Designing a minibinder against a PrcB C-terminal domain-containing protein

The target is a PrcB C-terminal domain-containing protein from Longimicrobium; the sequence shown may be one domain of it.

Target sequence: MRTLRVAASAAMLLAAACGDNPSSPPAANKLPAGEVVALTPLTGFSPHYSAFDKPARVVVTSDTIWARIAGELFTQGAARPAIDFSREIVLFAAMGTRSSGGFRIEIERAVRTDGAVVAEVVETSPGGNCISTQALTRPVYAVRMARPDASVSFVERKVVHECS

Starting binder sequence: MSYEEKLFESFQRLLEYSAKGNFDPADKALEEIGEILKKMHKEKDYESERDKELIEEMIEAYEKFMYQELGKLLVEFFQ

Predicted starting complex, target first:
Amino acid sequence: MRTLRVAASAAMLLAAACGDNPSSPPAANKLPAGEVVALTPLTGFSPHYSAFDKPARVVVTSDTIWARIAGELFTQGAARPAIDFSREIVLFAAMGTRSSGGFRIEIERAVRTDGAVVAEVVETSPGGNCISTQALTRPVYAVRMARPDASVSFVERKVVHECS
Amino acid sequence: MSYEEKLFESFQRLLEYSAKGNFDPADKALEEIGEILKKMHKEKDYESERDKELIEEMIEAYEKFMYQELGKLLVEFFQ
């Protein structure tokens, strides 16, 4: 038993207040009603064949973290978008490794409500009737937005794309 | 203060500043978490095989930008 556990009842309560913690309500992780936040997709990298082999959801608010992500996202020496993190942030999502094509991940919408920004991450999977390539993929997506004076969190939506 | 106590305090700051949208101090707290975890691993500052495994998983999560997973592992580490 950790000595900090006995002293750390306050930390357990603080962890419970975070929307990403296991003690968060199991209510639907849906995009709430709110004021639309403008998102601008970033391009110049492969959205399907990235180096990001694990799931990730990142609110990028500084050049330090961006340098690490962009270094894996863009080809060495390739032009990168100029981002002023005093005015903007990047939202980055990685789906992780998939055994075929037909998967994609997107950040399509975000809203501001109750002093928080909530971004919707959509993972699309191929349906059982789809013919998918036999190649490993690692889908990613990035958007830029105005730097908010508010917390930013992600909600998840999973979609199956049915082929006819 | 021990590394465990420093780790706990950095995790508390991360949660507090993230909830307020105070990005710069939240980013600093996250960086501190990564640094403390690496020091704990390097100096073998853990008391069990389970704690060693959790520290290794947390370092991987930190390095791979798996910040939601890192948070879950930190909660488990301090339970």

The structures and the binding outcomes described here are all computed, and only experiments could confirm them.

1. The first candidate made three changes to the starting design, which served as the first running best: D27→E + Y67→F + G71→P. D27, in the binder's second helix, hydrogen-bonded to target T61. Y67, in the loop before the last helix, packed on target V58. G71, in the fourth helix, had no steady contact with the target. The candidate was predicted to be a better binder than the running best, so all three changes were carried forward. E27 now hydrogen-bonded to target T61 and S62 and packed on I65, F67 stayed on V58, and P71 still made no steady contact. The longer acid may have helped by reaching more of the target, but the changes came together and none can be credited alone.

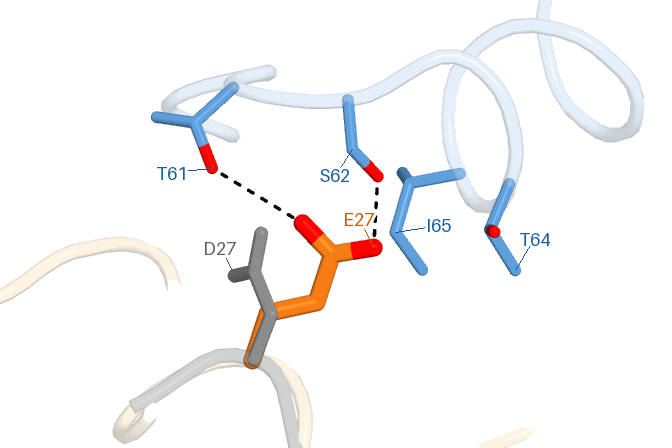
D27→E in the binder, with the old side chain in gray, the new one in orange and target residues T61, S62, T64 and I65 in blue. Throughout, dashed lines are the polar contacts of just the one model drawn; the discussion ignores those that don't recur across predictions.

2. The next candidate carried Q12→K. Q12 lies in the binder's first helix, where it had no steady contact with the target. After the change, the binder was modelled as holding on to the target about as tightly as the running best did, and the change was not kept. K12 packed on target L13, while the binder's F78 lost its packing on target A8. A likely reading is that a contact made by a long, flexible lysine at the rim adds little.

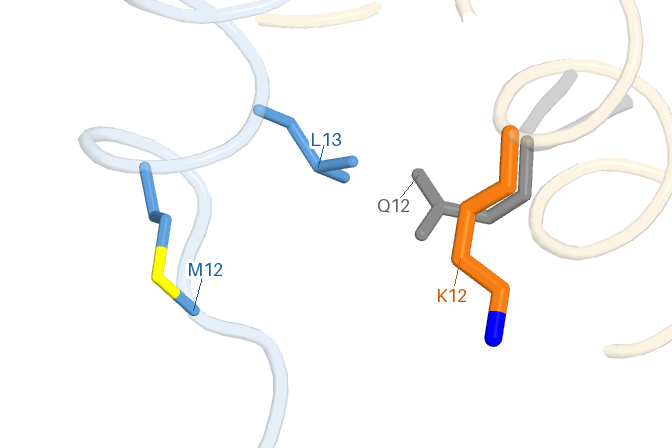
Q12→K in the binder, near target residues M12 and L13.

3. This candidate carried D24→N. D24, in the second helix, formed a salt bridge with target R147. With the change, the predicted hold of the binder on the target loosened, and D24 was retained. N24 still hydrogen-bonded to R147, but the salt bridge was gone, and F78 again lost its packing on target A8. The probable reason is charge: asparagine is close to aspartate in size but neutral, so it cannot offer the arginine an opposite charge.

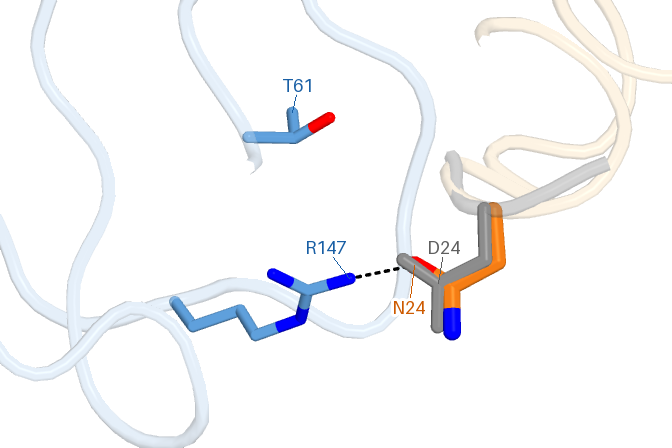
D24→N in the binder, near target residues T61 and R147.

4. Here E27→D undid one of the changes from the first candidate. In the running best, E27 hydrogen-bonded to target T61 and S62 and packed on I65. Compared with the running best, the candidate was predicted to produce equivalent binding, and E27 stayed. D27 kept only the hydrogen bond to T61. Elsewhere, the binder's V75 lost its packing on target M12, and its R50 no longer sat close to the like-charged R5 of the target. Either acid seems to serve here, so the earlier gain cannot be pinned on the longer side chain.

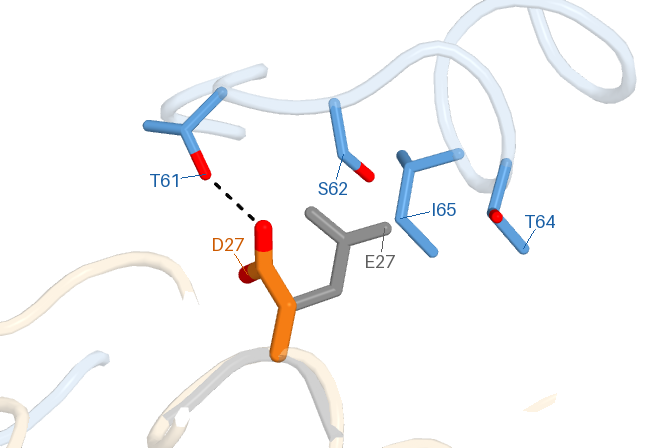
E27→D in the binder, near target residues T61, S62, T64 and I65.

5. The change was F77→K, in the binder's fourth helix, where F77 packed on target R5. Per the model, it probably impaired recognition of the target, and F77 was retained. K77 had no steady contact, and the whole binder settled in a somewhat different position. The binder's E4 lost its salt bridge with target R5, and F8 lost its packing on A8 and M12, while L15 gained packing on target L13. Lysine probably suits this spot poorly because it brings a positive charge towards the target's own R2 and R5.

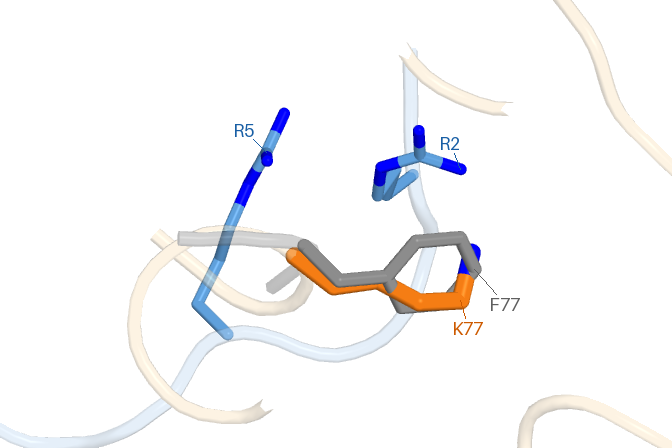
F77→K in the binder, near target residues R2 and R5.

6. The next candidate carried L14→Y. L14 sits in the first helix and had no steady contact with the target. For recognition of the target, the prediction was a probable improvement, and Y14 was carried forward. Yet Y14 had no steady contact either. The other differences were losses: V75 no longer packed on target M12, the backbone of Q79 no longer hydrogen-bonded to S9, and R50 was no longer close to the like-charged R5. The contacts do not explain this gain.

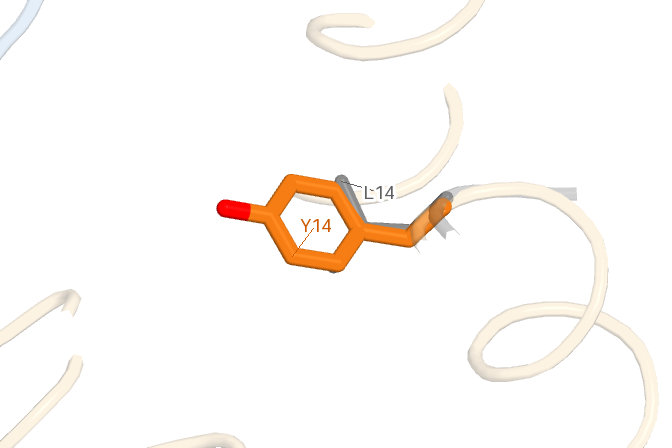
L14→Y in the binder, with no target residue close enough to be drawn.

7. This candidate carried F23→S. F23, in the second helix, packed on target T61, P148 and V152. The candidate was predicted to be a much poorer binder than the running best, and F23 was retained. S23 touched only T61. E27 gained hydrogen bonds to the side chain and backbone of T61, and E31 packed on T64, but D51 lost its salt bridge with target R2. Serine is small and polar, so it probably could not replace the broad apolar surface of phenylalanine.

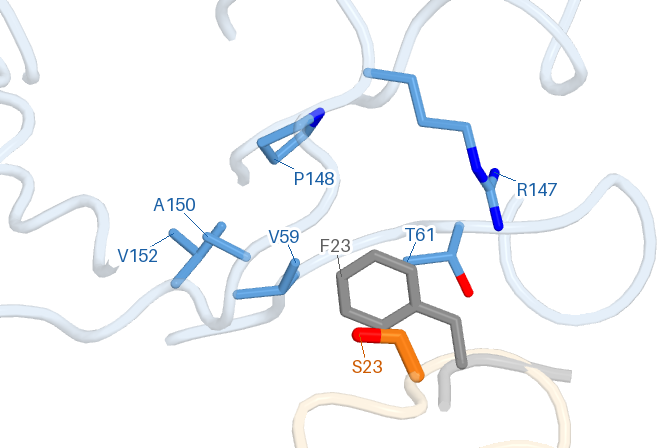
F23→S in the binder, near target residues V59, T61, R147, P148, A150 and V152.

8. The change was Y62→K, in the third helix. Y62 only grazed target R68. After the change, the binder was expected to hold on to the target about as tightly as the running best did, and Y62 stayed. K62 sat near R68, two positive charges side by side. That would normally be unfavorable, but no cost was predicted, perhaps because the position had so little contact to begin with.

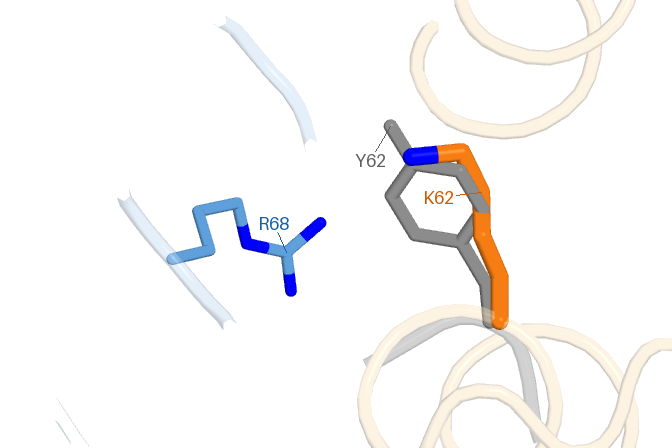
Y62→K in the binder, near target residue R68.

9. This candidate combined F8→V + E63→W + F65→M. F8, in the first helix, packed on target S9 and M12. E63, in the third helix, formed a salt bridge with R68. F65, in the loop after that helix, packed on F52, V58, R68 and I69. With these changes, the predicted hold of the binder on the target loosened greatly, and none was kept. V8 packed on S9 and L13 but lost M12. W63 had only a backbone hydrogen bond to R68, and M65 kept R68 and I69 but lost F52 and V58. The binder's E4 also lost its salt bridge with R2, while F78 gained packing on A10. Lost charge pairing and lost aromatic surface are both plausible causes, and the trial cannot separate them.

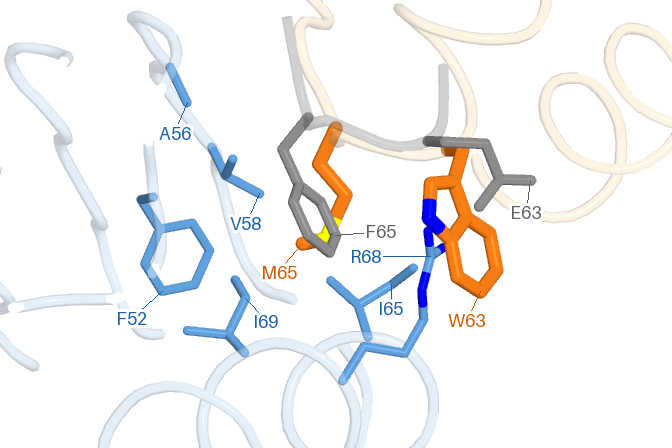
F65→M and E63→W in the binder, near target residues F52, A56, V58, I65, R68 and I69.

10. The next candidate carried E31→F. E31, in the second helix, only brushed target T64. Compared with the running best, the change was predicted to produce tighter binding, and F31 was carried forward. F31 packed on both T64 and I65, while E27 gave up its packing on I65. The likely reason is that a large apolar ring suits the greasy side chain of I65 better than a charged glutamate does.

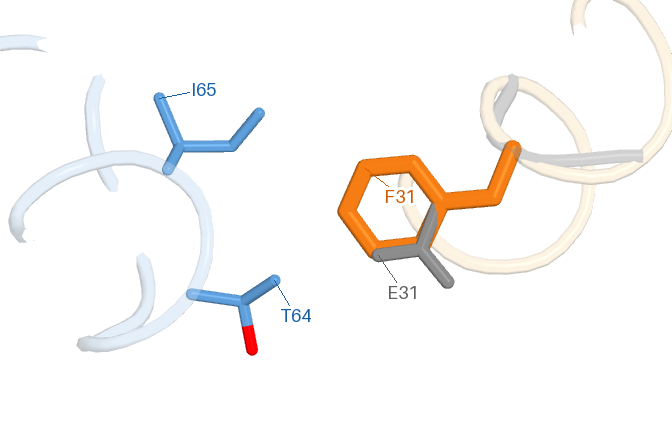
E31→F in the binder, near target residues T64 and I65.

11. Three changes came together here: F23→H + E47→T + K64→R. F23 packed on target T61, R147, P148 and V152. E47, in the loop between the second and third helices, only brushed M1. K64, in the third helix, formed a salt bridge with D53 and packed on K54. Per the model, the set probably impaired recognition of the target severely, and it was dropped. H23 kept T61 and hydrogen-bonded to the backbone of A150, but lost its other packing. T47 had no steady contact, and R64 stayed on K54 without the salt bridge. F65 also lost V58, while L15 gained packing on P22, and E27 hydrogen bonds to T61 and the backbone of S62. Histidine's smaller, more polar ring is a plausible cause, though not an isolated one.

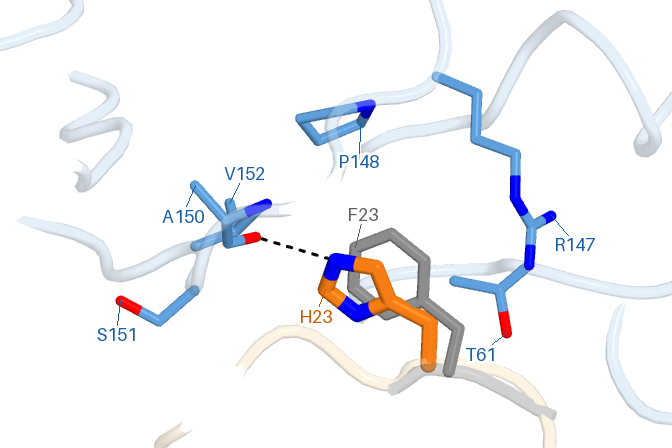
F23→H in the binder, near target residues T61, R147, P148, A150, S151 and V152.

12. This candidate carried F23→M alone, at the same position and with the same old contacts: T61, R147, P148 and V152. For recognition of the target, the prediction was a probable and large impairment, so F23 stayed. M23 packed on T61 and P148 only. E27 gained hydrogen bonds to the side chain and backbone of T61 and packing on I65, while F65 lost V58. Methionine is apolar too, so greasiness alone seems not to be enough; the flat aromatic ring probably matters.

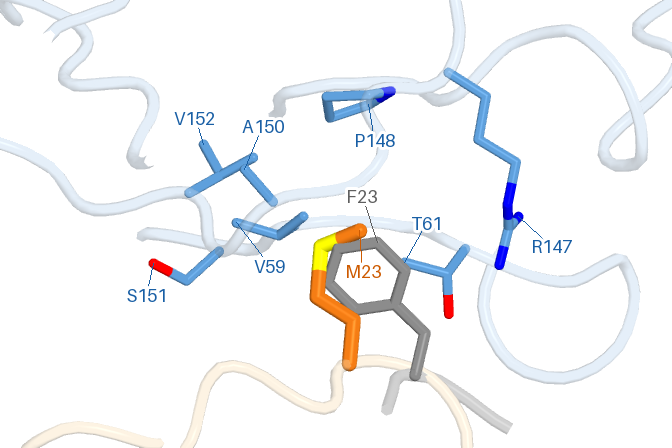
F23→M in the binder, near target residues V59, T61, R147, P148, A150, S151 and V152.

13. The change was E4→D, in the first helix, where E4 formed a salt bridge with target R5. The candidate was predicted to be on par with the running best, and E4 stayed. D4 had no steady contact, probably because its side chain is shorter. Elsewhere, V75 gained packing on target L13, and F78 on S9.

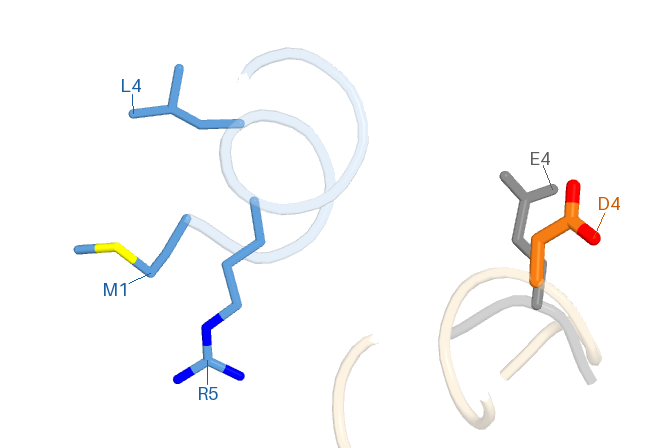
E4→D in the binder, near target residues M1, L4 and R5.

14. This candidate combined E4→A + F8→L + E60→V. E4 formed its salt bridge with target R5, F8 packed on A8 and M12, and E60, in the third helix, only brushed K54. After these changes, the binder was modelled as holding on to the target about as tightly as the running best did, and none was kept. A4 packed on M1, L8 kept both A8 and M12, and V60 had no steady contact. E27 gained packing on I65, and M66 on P55. Leucine is apolar and fairly large, which probably let it stand in for F8.

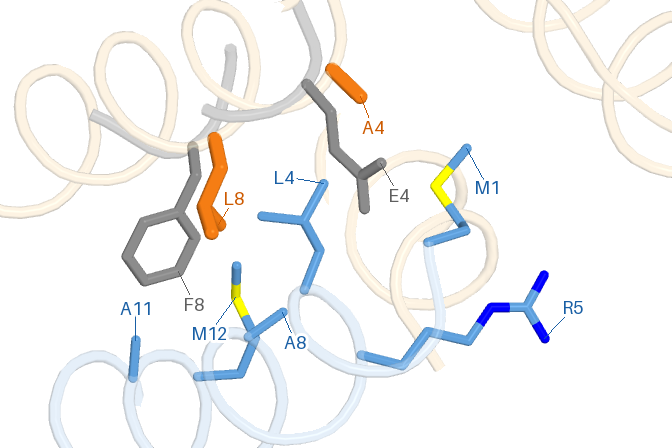
F8→L and E4→A in the binder, near target residues M1, L4, R5, A8, A11 and M12.

15. The next set was F8→K + F67→Y + Q68→E. F8 packed on target A8 and M12, F67 on V58, and Q68, in the same loop as F67, on P22 and R57. With these changes, the predicted hold of the binder on the target loosened greatly, and none was kept. K8 had no steady contact, and Y67 stayed on V58. E68 kept R57 but lost P22 and sat near the like-charged E156. F31 lost T64 and I65, and F23 lost R147, while E60 gained a salt bridge with K54 and E27 packing on I65. A charged lysine in place of an apolar ring is a likely contributor, but the trial does not isolate it.

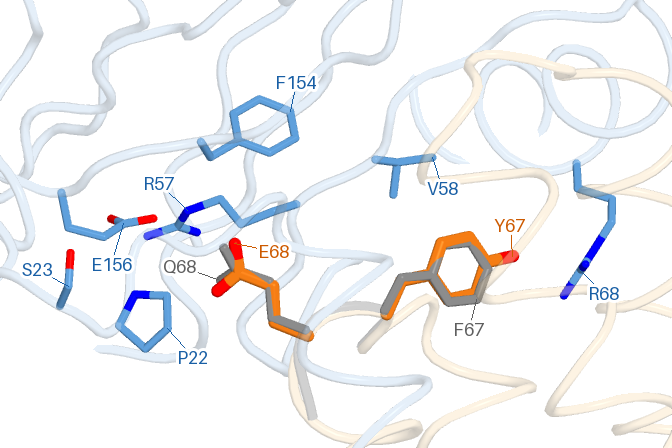
Q68→E and F67→Y in the binder, near target residues P22, S23, R57, V58, R68, F154 and E156.

16. This candidate carried D51→E. D51, in the third helix, formed a salt bridge with target R5. Compared with the running best, the change was predicted to produce equivalent binding, and D51 stayed. E51 packed on R2 and formed a salt bridge with it instead. With two arginines close together, either acid can probably find a partner.

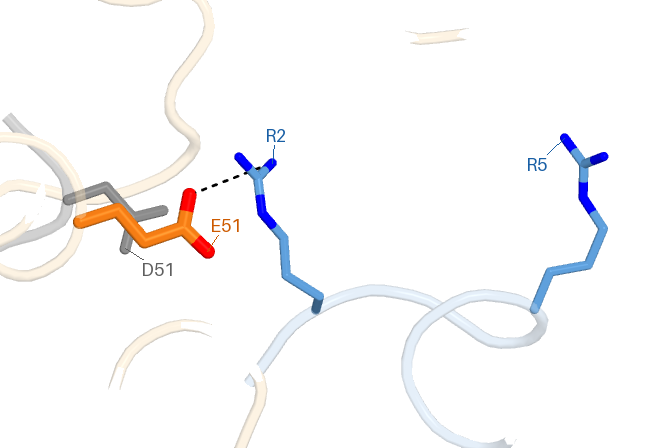
D51→E in the binder, near target residues R2 and R5.

The overall best was the candidate from trial 10, which differs from the starting design by L14→Y, D27→E, E31→F, Y67→F and G71→P. It was predicted to bind far better than the start.

Final binder sequence: MSYEEKLFESFQRYLEYSAKGNFDPAEKALFEIGEILKKMHKEKDYESERDKELIEEMIEAYEKFMFQELPKLLVEFFQ

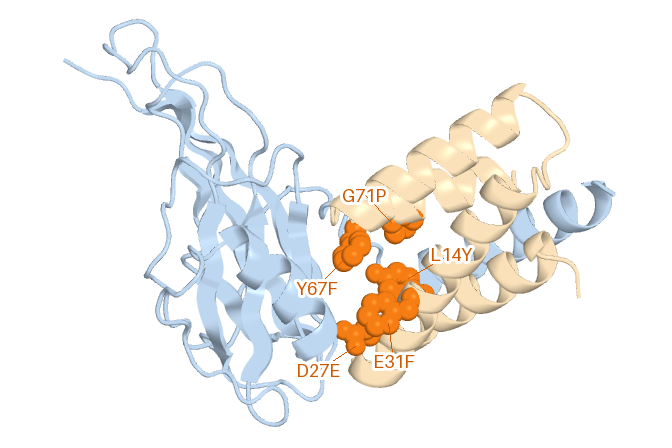
The whole final complex, with the target in pale blue, the binder in pale orange and the side chains that differ from the start as orange spheres.

What this target wants from a binder, as far as the predictions go, is an aromatic and apolar core edged with acids. The clearest position is 23, where they favor phenylalanine against target T61, R147, P148 and V152. Serine and methionine each cost a great deal there, and histidine did no better in a combined trial. Next to it, position 24 needs a negative charge for R147. Position 31 favors phenylalanine over glutamate, against T64 and I65.

Position 8 seems to want a sizeable apolar side chain against A8 and M12: leucine was tolerated, while valine and lysine appeared only in sets that failed badly, so this lesson is less certain. At 77, phenylalanine is favored over lysine beside R2 and R5. E63, K64, F65 and Q68 make contacts worth keeping, but none was tested alone. Tyrosine at 14 was favored for reasons the contacts do not show.

Other positions look forgiving. Either acid serves at 27 and 51, position 4 tolerated the loss of its salt bridge, and lysine at 12 or 62 changed little. The predictions advise against shrinking F23, neutralizing D24 or placing a positive charge at 77.